# A nanobody against a DUF4845 domain-containing protein

A lysine with a long hydrocarbon stem and a charged tip, a helical patch of small and nonpolar residues, and a strand bearing polar groups posed a mixed chemical problem. A binder had to cover the greasy surfaces while compensating polar atoms for the water they lost. This site belonged to a DUF4845 domain-containing protein from Gemmatimonadota, and the binder was a nanobody (VHH). All structures, and all judgments of whether an edit strengthened, weakened or preserved binding, came from computation rather than measurement.

Target sequence: MVTHRGTRWRNRRGMTRIGCLFGLLLFVTGVYYGVNIGSVYMRYWRLVDEMRGQAKVAPGIDDDAIRRRLLHKIEDLGLPEEARKLSINRTYRPREIRINTTYRDTLVLPFFKYIITFNPEAKQPL

Starting nanobody: EVQLVESGGGLVQAGGSLRLSCVASGILSPDGALAWYRQPPGNERDWVATIYYDDKYYADSVKGRFTVSRDNAKNTLYLQMNSLEPEDTATYYCWDSDRNIWGQGTLVTVSS

In silico complex, binder last:
């Protein structure tokens, strides 16, 4: 009576190494896509956070100070030149500040490039 | 739901001092700006002071006379008002930027 135990062990080694290679490739590809997608959205969120911080203290600072601080942040984040066109509006009805811009960022993936339009905005009462 | 309750308002003579308190029913936002606004009788609400982390900002009309502070242990925002003038007569409101909520207001009247 022949047992199958030895056959089960031997049949799996080559397939396990090939499976590890495919698994590693998928993991590396997933990390690469994740880093690229994540960096595009991280830059957006960091700009929005800075805009919110400036808007929160807007009554105590002028538009030139807000613009200078945001332009420095845009440079630090490496955002496109389009993002430097900041709109800073203070209104009376309602009494609020609105800070916004529009820029296009490029999502670079293996084999593909996608352009994503972002419209970061912050509003706060005055 | 978090609520803000102002207190410490009242009648004071010109040149006097008054301390306003704004107590939150929940934890004050650590990353938010907290502010005082005032609405004079028959006028629009005006900004008075803001505290954001360690940074303090004041309207030109109150600079040097008013001091804003916070006590995170008590979830309380303070406004110390010194050298009060009749023009400071208003209802004072506190504001939490992260929740975008306002207190009920406390009336401060400064007599000449």

Residues were numbered sequentially along each chain, not by an antibody scheme. Each mutant was made from, and compared with, the best design so far, called the parent.

## Around the target's Lys56 and helical patch

There was reason to expect that threonine in place of Gly32, with alanine in place of Ser97, left binding about the same. The binder's Gly32 had only grazed target Lys56, and threonine found no lasting partner. In CDR3, position 97 exchanged packing against that lysine for a backbone hydrogen bond to target Gln124, perhaps an even trade. Neither edit was kept.

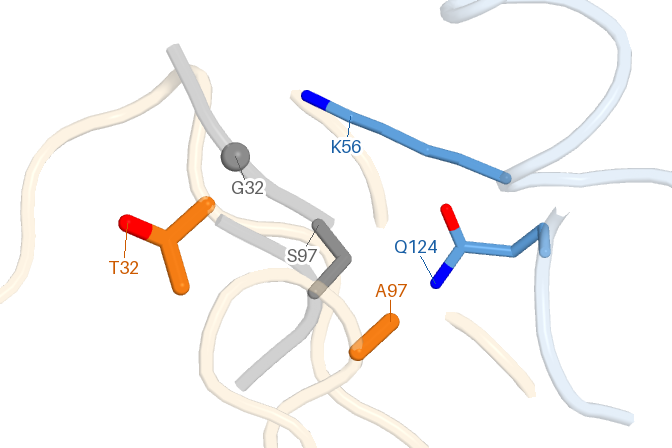
Alanine in place of Ser97 and threonine in place of Gly32, with old side chains gray, new ones orange, and target Lys56 and Gln124 blue. These views use one predicted model apiece and draw its polar contacts as dashes; the discussion ignores those that don't recur across predictions.

Tryptophan in place of Tyr57 was predicted to render the binder far less potent at binding than the parent. This CDR2 tyrosine had rested on target Val57, Gly60 and Ile61, whereas the mutant could not be placed reliably on the target. The larger ring may have fitted the patch poorly despite being aromatic. Tyrosine stayed.

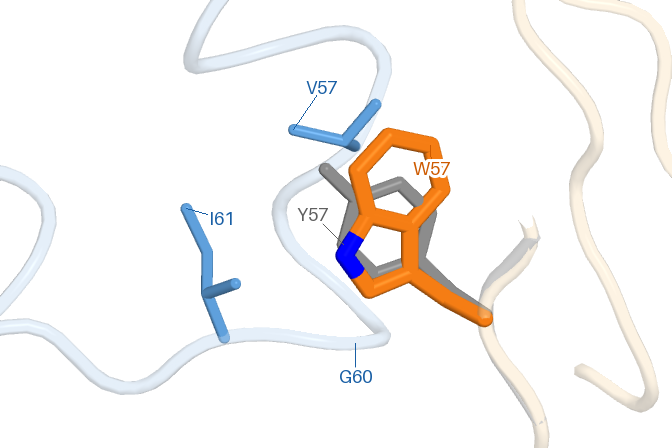
Tryptophan in place of Tyr57, overlaid on the parent's pose beside target Val57, Gly60 and Ile61.

In the mutant with leucine in place of Asp31 and arginine in place of Tyr57, modelled binding was far weaker than in the parent. The binder's Asp31 had made a backbone hydrogen bond to target Lys56, and the tyrosine had covered the nonpolar patch. No dependable complex emerged. A charge over that patch was a plausible liability, but the edits were not separated, and both were dropped.

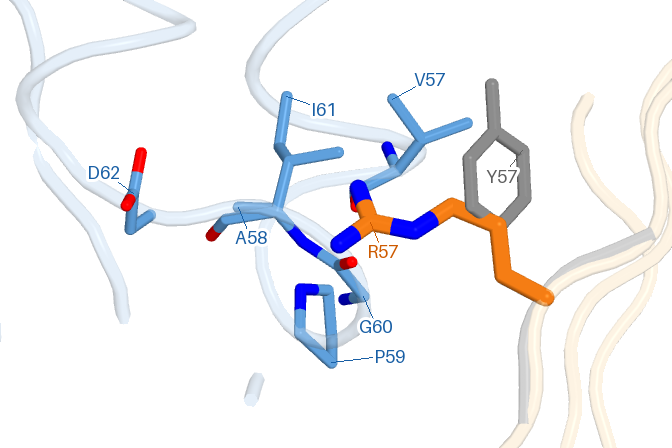
Arginine in place of Tyr57, overlaid on the parent's pose with target Val57, Ala58, Pro59, Gly60, Ile61 and Asp62.

Valine in place of Ala33, together with lysine in place of Asn100, was expected to make binding much weaker. The alanine had sat against target Lys56, while the asparagine only brushed target Pro125. The mutant's position on the target was uncertain, so crowding by the branched valine and an unwelcome positive charge both remained possible causes. The parent stood.

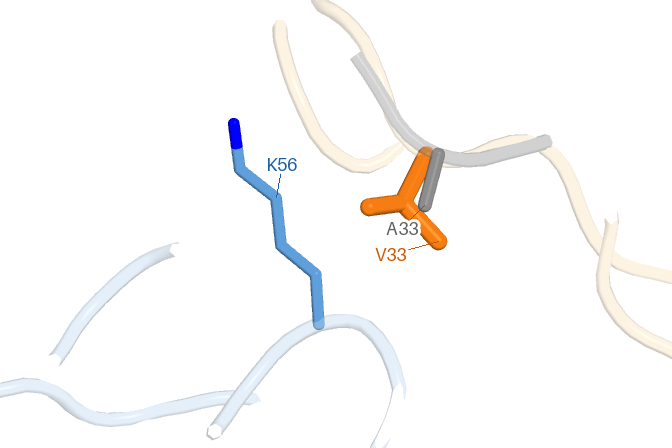
Valine in place of Ala33, superimposed on the parent's pose next to target Lys56.

Isoleucine in place of both Asp31 and Tyr52 made for a far less potent binder in the prediction. The binder's Tyr52 had spread across target Gly53, Lys56 and Val57, and Asp31 had bonded to the same lysine. No convincing arrangement replaced these contacts. A branched aliphatic chain may have been a poor substitute for the flat ring, although either edit could have contributed. Both were discarded.

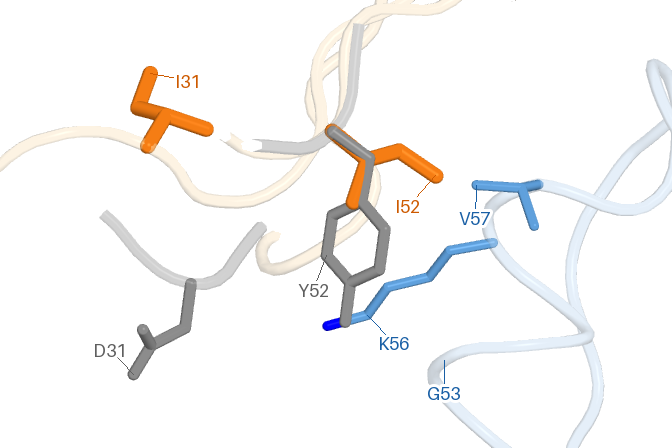
Isoleucine in place of Tyr52 and Asp31, laid onto the parent's pose with target Gly53, Lys56 and Val57.

With aspartate in place of Ser97 and valine in place of Asp98, the computed hold on the target was far weaker than the parent's. The serine had lain against target Lys56, and Asp98 had formed a salt bridge with it. The pair moved the negative charge along by one residue and left a nonpolar group in its place, possibly depriving the lysine of a well-placed partner. The resulting geometry was unreliable, and the parent remained.

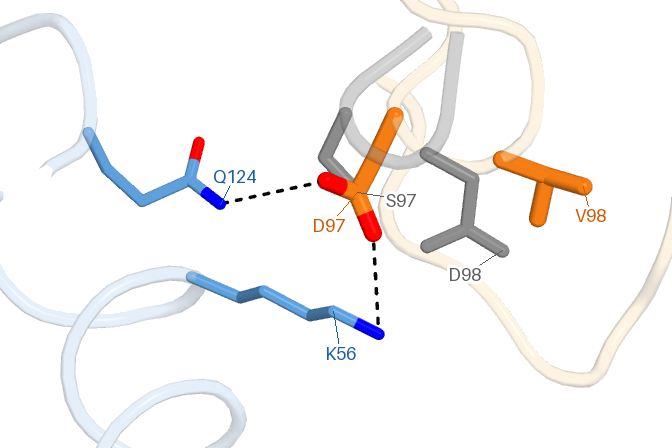
Aspartate in place of Ser97 and valine in place of Asp98, with target Lys56 and Gln124.

There was reason to expect that valine in place of Tyr52 weakened binding greatly. The ring's contacts with target Gly53, Lys56 and Val57 gave way to a poorly defined complex. This edit came alone, which suggested that the tyrosine mattered in itself, probably because it covered a span that valine could not. The edit was rejected.

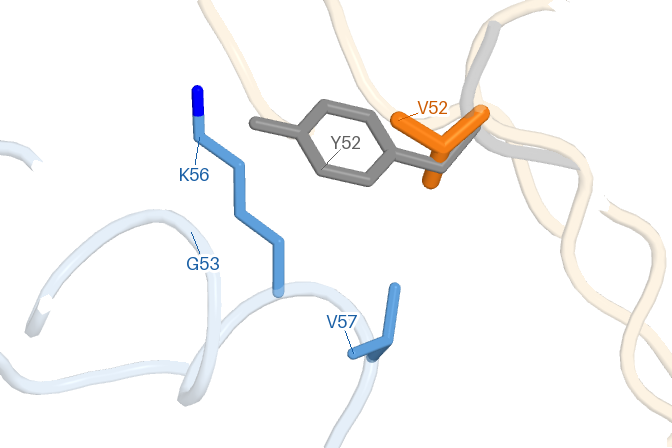
Valine in place of Tyr52, overlaid on the parent's pose with target Gly53, Lys56 and Val57.

Histidine in place of Ala33 was predicted to leave the binder much less potent than the parent. Alanine's methyl group had fitted against target Lys56, but with an imidazole ring there, the binder found no clear seat. Limited room would account for both this mutant and the earlier one carrying valine here. Alanine was retained.

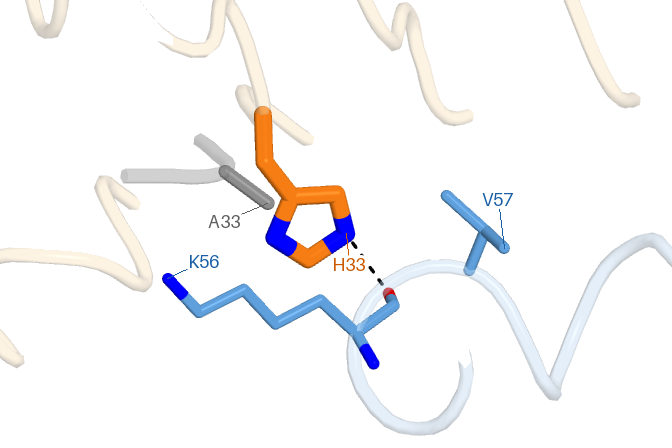
Histidine in place of Ala33, beside target Lys56 and Val57.

In the mutant with glutamate in place of Asp98, predicted binding was weaker than in the parent. Glutamate preserved the charge that had paired with target Lys56, yet the complex could no longer be modelled with confidence. Its extra methylene may have put the carboxylate out of position, implying that charge alone was insufficient. The edit was not kept.

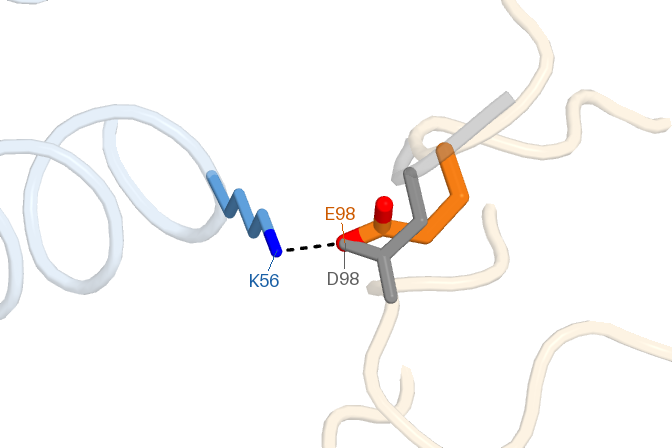
Glutamate in place of Asp98, beside target Lys56.

Glutamine in place of Tyr57 was expected to make binding far weaker. No trustworthy placement succeeded the ring's packing on target Val57, Gly60 and Ile61. A flexible amide presumably offered too little nonpolar surface, and together with the tryptophan result this pointed to a need for tyrosine's particular size and shape. The parent was unchanged.

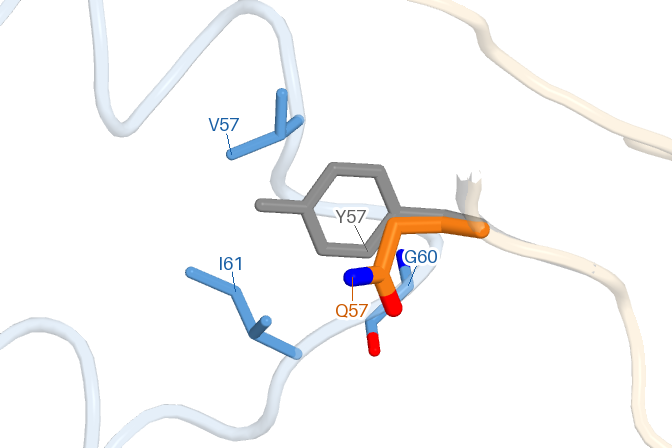
Glutamine in place of Tyr57, superimposed on the parent's pose with target Val57, Gly60 and Ile61.

## Between the target's strand and Lys56

Tyrosine in place of Trp95 was predicted to render the binder more potent than the parent. The CDR3 tryptophan had leaned on target Gln124 and Pro125. Tyrosine kept the proline contact and formed a hydrogen bond to the glutamine. A ring with a polar tip seemed well suited to a spot where a nonpolar ring adjoined an amide. This mutant became the parent.

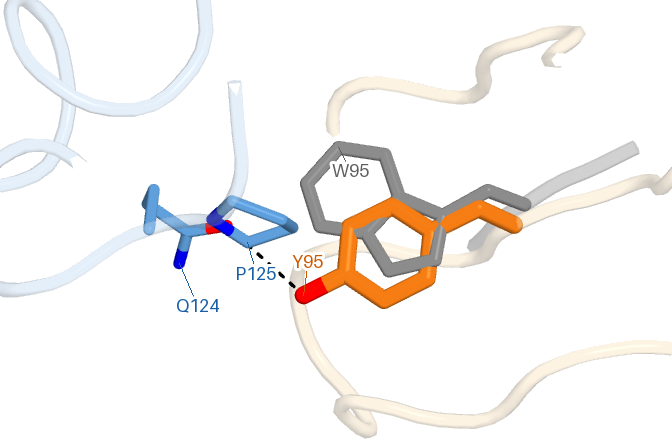
Tyrosine in place of Trp95, with target Gln124 and Pro125.

With aspartate in place of Gly32 and asparagine in place of Asp98, modelled binding was stronger than in the new parent. Asn98 made a hydrogen bond to target Lys56 where there had been a salt bridge. Asp32 had no persistent contact, whereas glycine had skimmed that lysine, and a salt bridge from binder Glu44 to target Arg95 disappeared. These contacts did not explain the gain, and neither edit could be credited alone. Both were carried forward.

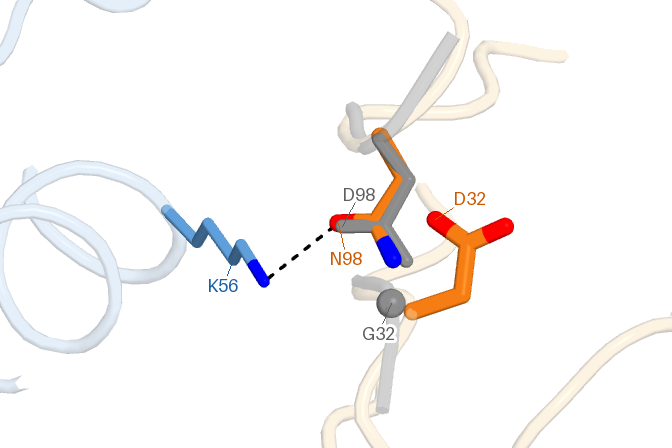
Asparagine in place of Asp98 and aspartate in place of Gly32, with target Lys56.

There was reason to expect that leucine in place of Tyr52, with glutamine in place of Tyr95, made binding much weaker. The first ring had covered target Gly53, Lys56 and Val57, and the second had engaged target Gln124 and Pro125. Without them the binder had no well-defined orientation, plausibly because it lost flat packing surface at both helix and strand. Both tyrosines stayed.

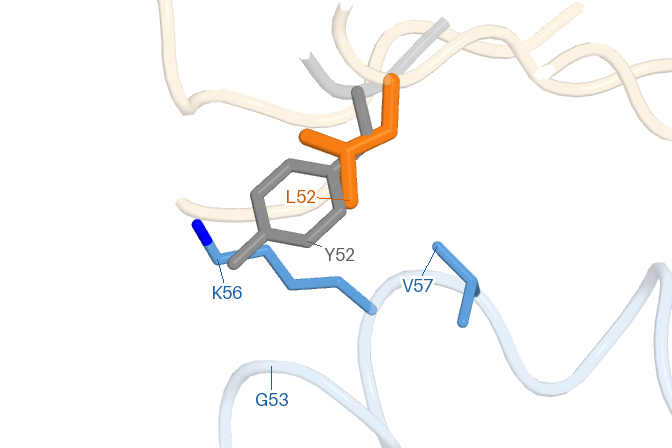
Leucine in place of Tyr52, with target Gly53, Lys56 and Val57.

Glutamate in place of Asp31 left the binder less potent than the parent, according to the calculation. The backbone hydrogen bond to target Lys56 dwindled to a glancing contact. A side chain can influence where its own backbone lies, so the longer residue may have shifted CDR1 despite having the same charge. Aspartate was retained.

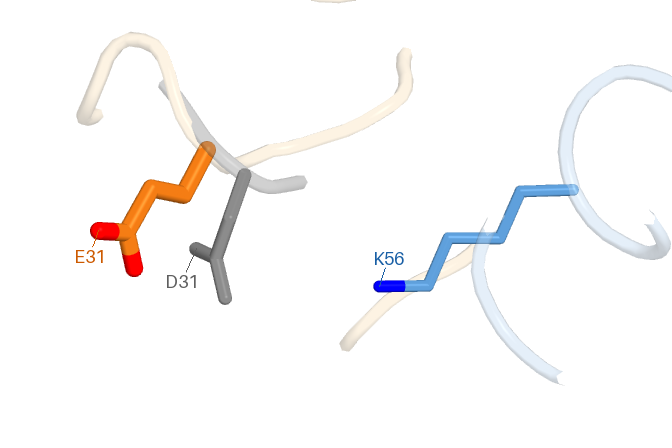
Glutamate in place of Asp31, beside target Lys56.

In the mutant with tyrosine in place of Asn100, the predicted hold on the target was stronger than the parent's. The asparagine had no stable partner, but tyrosine hydrogen-bonded to the backbone of target Lys123 and lay against target Gln124. Its longer reach appeared to engage more of the strand, outweighing a lost salt bridge between binder Glu44 and target Arg93. This mutant became the parent.

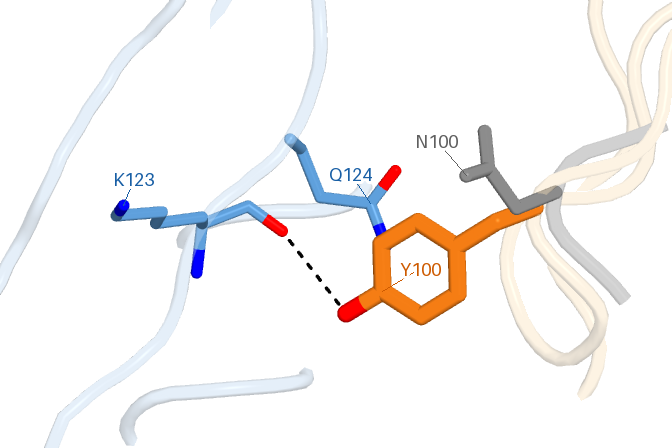
Tyrosine in place of Asn100, with target Lys123 and Gln124.

## The binder's CDR2 and CDR3

Glycine in place of Tyr57, with isoleucine in place of Ser97, was expected to weaken binding severely. Glycine removed the ring covering target Val57, Gly60 and Ile61. Isoleucine added bulk where this parent's serine touched target Lys56 and made a backbone hydrogen bond to target Gln124. Either a gap or crowding could have left the complex as uncertain as it was. Neither edit survived.

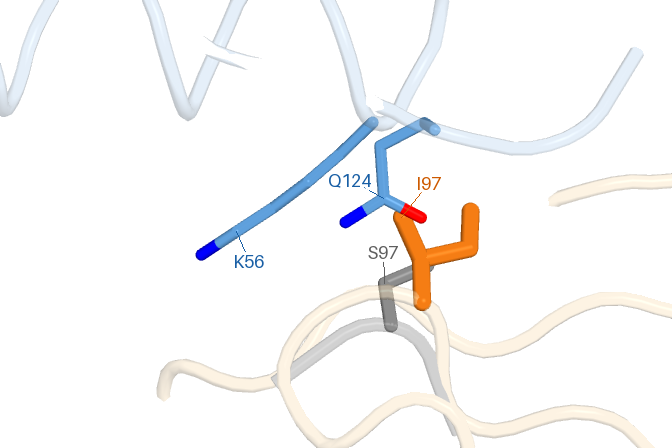
Isoleucine in place of Ser97, laid onto the parent's pose with target Lys56 and Gln124.

Tryptophan in place of Tyr57 and valine in place of Tyr95 were together predicted to render the binder far less potent. No reliable structure resulted. Tryptophan had already fared badly alone at the helical patch, and valine lacked the ring and hydroxyl that had suited target Pro125 and Gln124, though its share of the loss was unknown. The parent was kept.

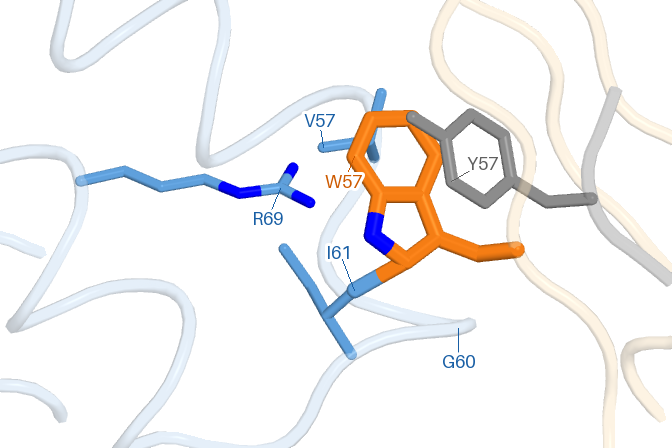
Tryptophan in place of Tyr57, with target Val57, Gly60, Ile61 and Arg69.

With threonine in place of the binder's own Lys56, computed binding was about as strong as in the parent. Neither residue at this CDR2 position stayed in touch with the target, which probably explained why changing its size and charge mattered so little. The edit was not adopted.

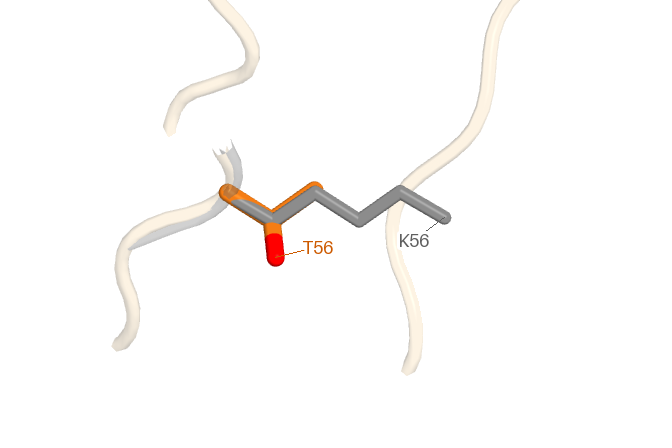
Threonine in place of binder Lys56, with no target residue near enough to be drawn.

## The interface as a whole

The best design carried aspartate in place of Gly32, tyrosine in place of Trp95, asparagine in place of Asp98 and tyrosine in place of Asn100. Its predicted binding was far better than the starting nanobody's, and its interface was modelled with moderate confidence.

Final nanobody: EVQLVESGGGLVQAGGSLRLSCVASGILSPDDALAWYRQPPGNERDWVATIYYDDKYYADSVKGRFTVSRDNAKNTLYLQMNSLEPEDTATYYCYDSNRYIWGQGTLVTVSS

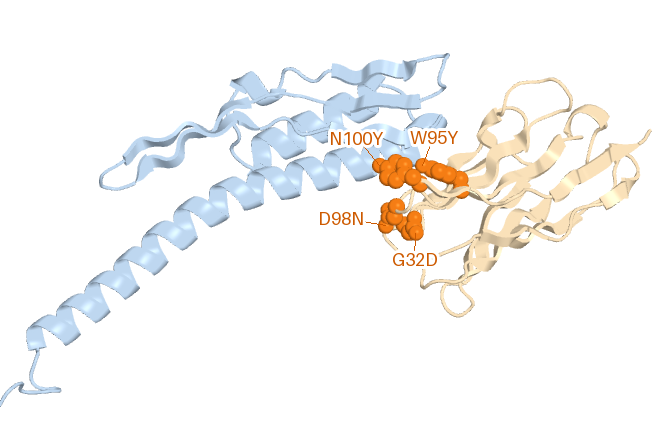
The final complex, with the target pale blue, the binder pale orange and the side chains that differ from the start as orange spheres.

The predictions favored tyrosines at binder positions 52 and 57 to cover the helical patch, and at 95 and 100 to combine packing with hydrogen bonds along the strand. Around target Lys56, they favored compact binder residues: aspartate at 31, alanine at 33, serine or perhaps alanine at 97, and a short polar side chain at 98. That side chain did not need a charge, at least with Asp32 present.

The binder's framework, which was never edited, completed the modelled interface. Trp47 met target Pro59 and Gly60, Tyr37 met target Pro125 and Leu126, and Trp102 also rested on Pro125. Binder Glu44, Arg45 and Asp46 engaged target Arg95, with the Glu44 salt bridge present again.

The predictions argued against replacing binder Tyr52 with an aliphatic residue, exchanging Tyr57 even for tryptophan, enlarging Ala33, or lengthening position 31 or 98 to glutamate. Overall, they favored short side chains around the target's lysine and tyrosine rings on the surfaces beside it.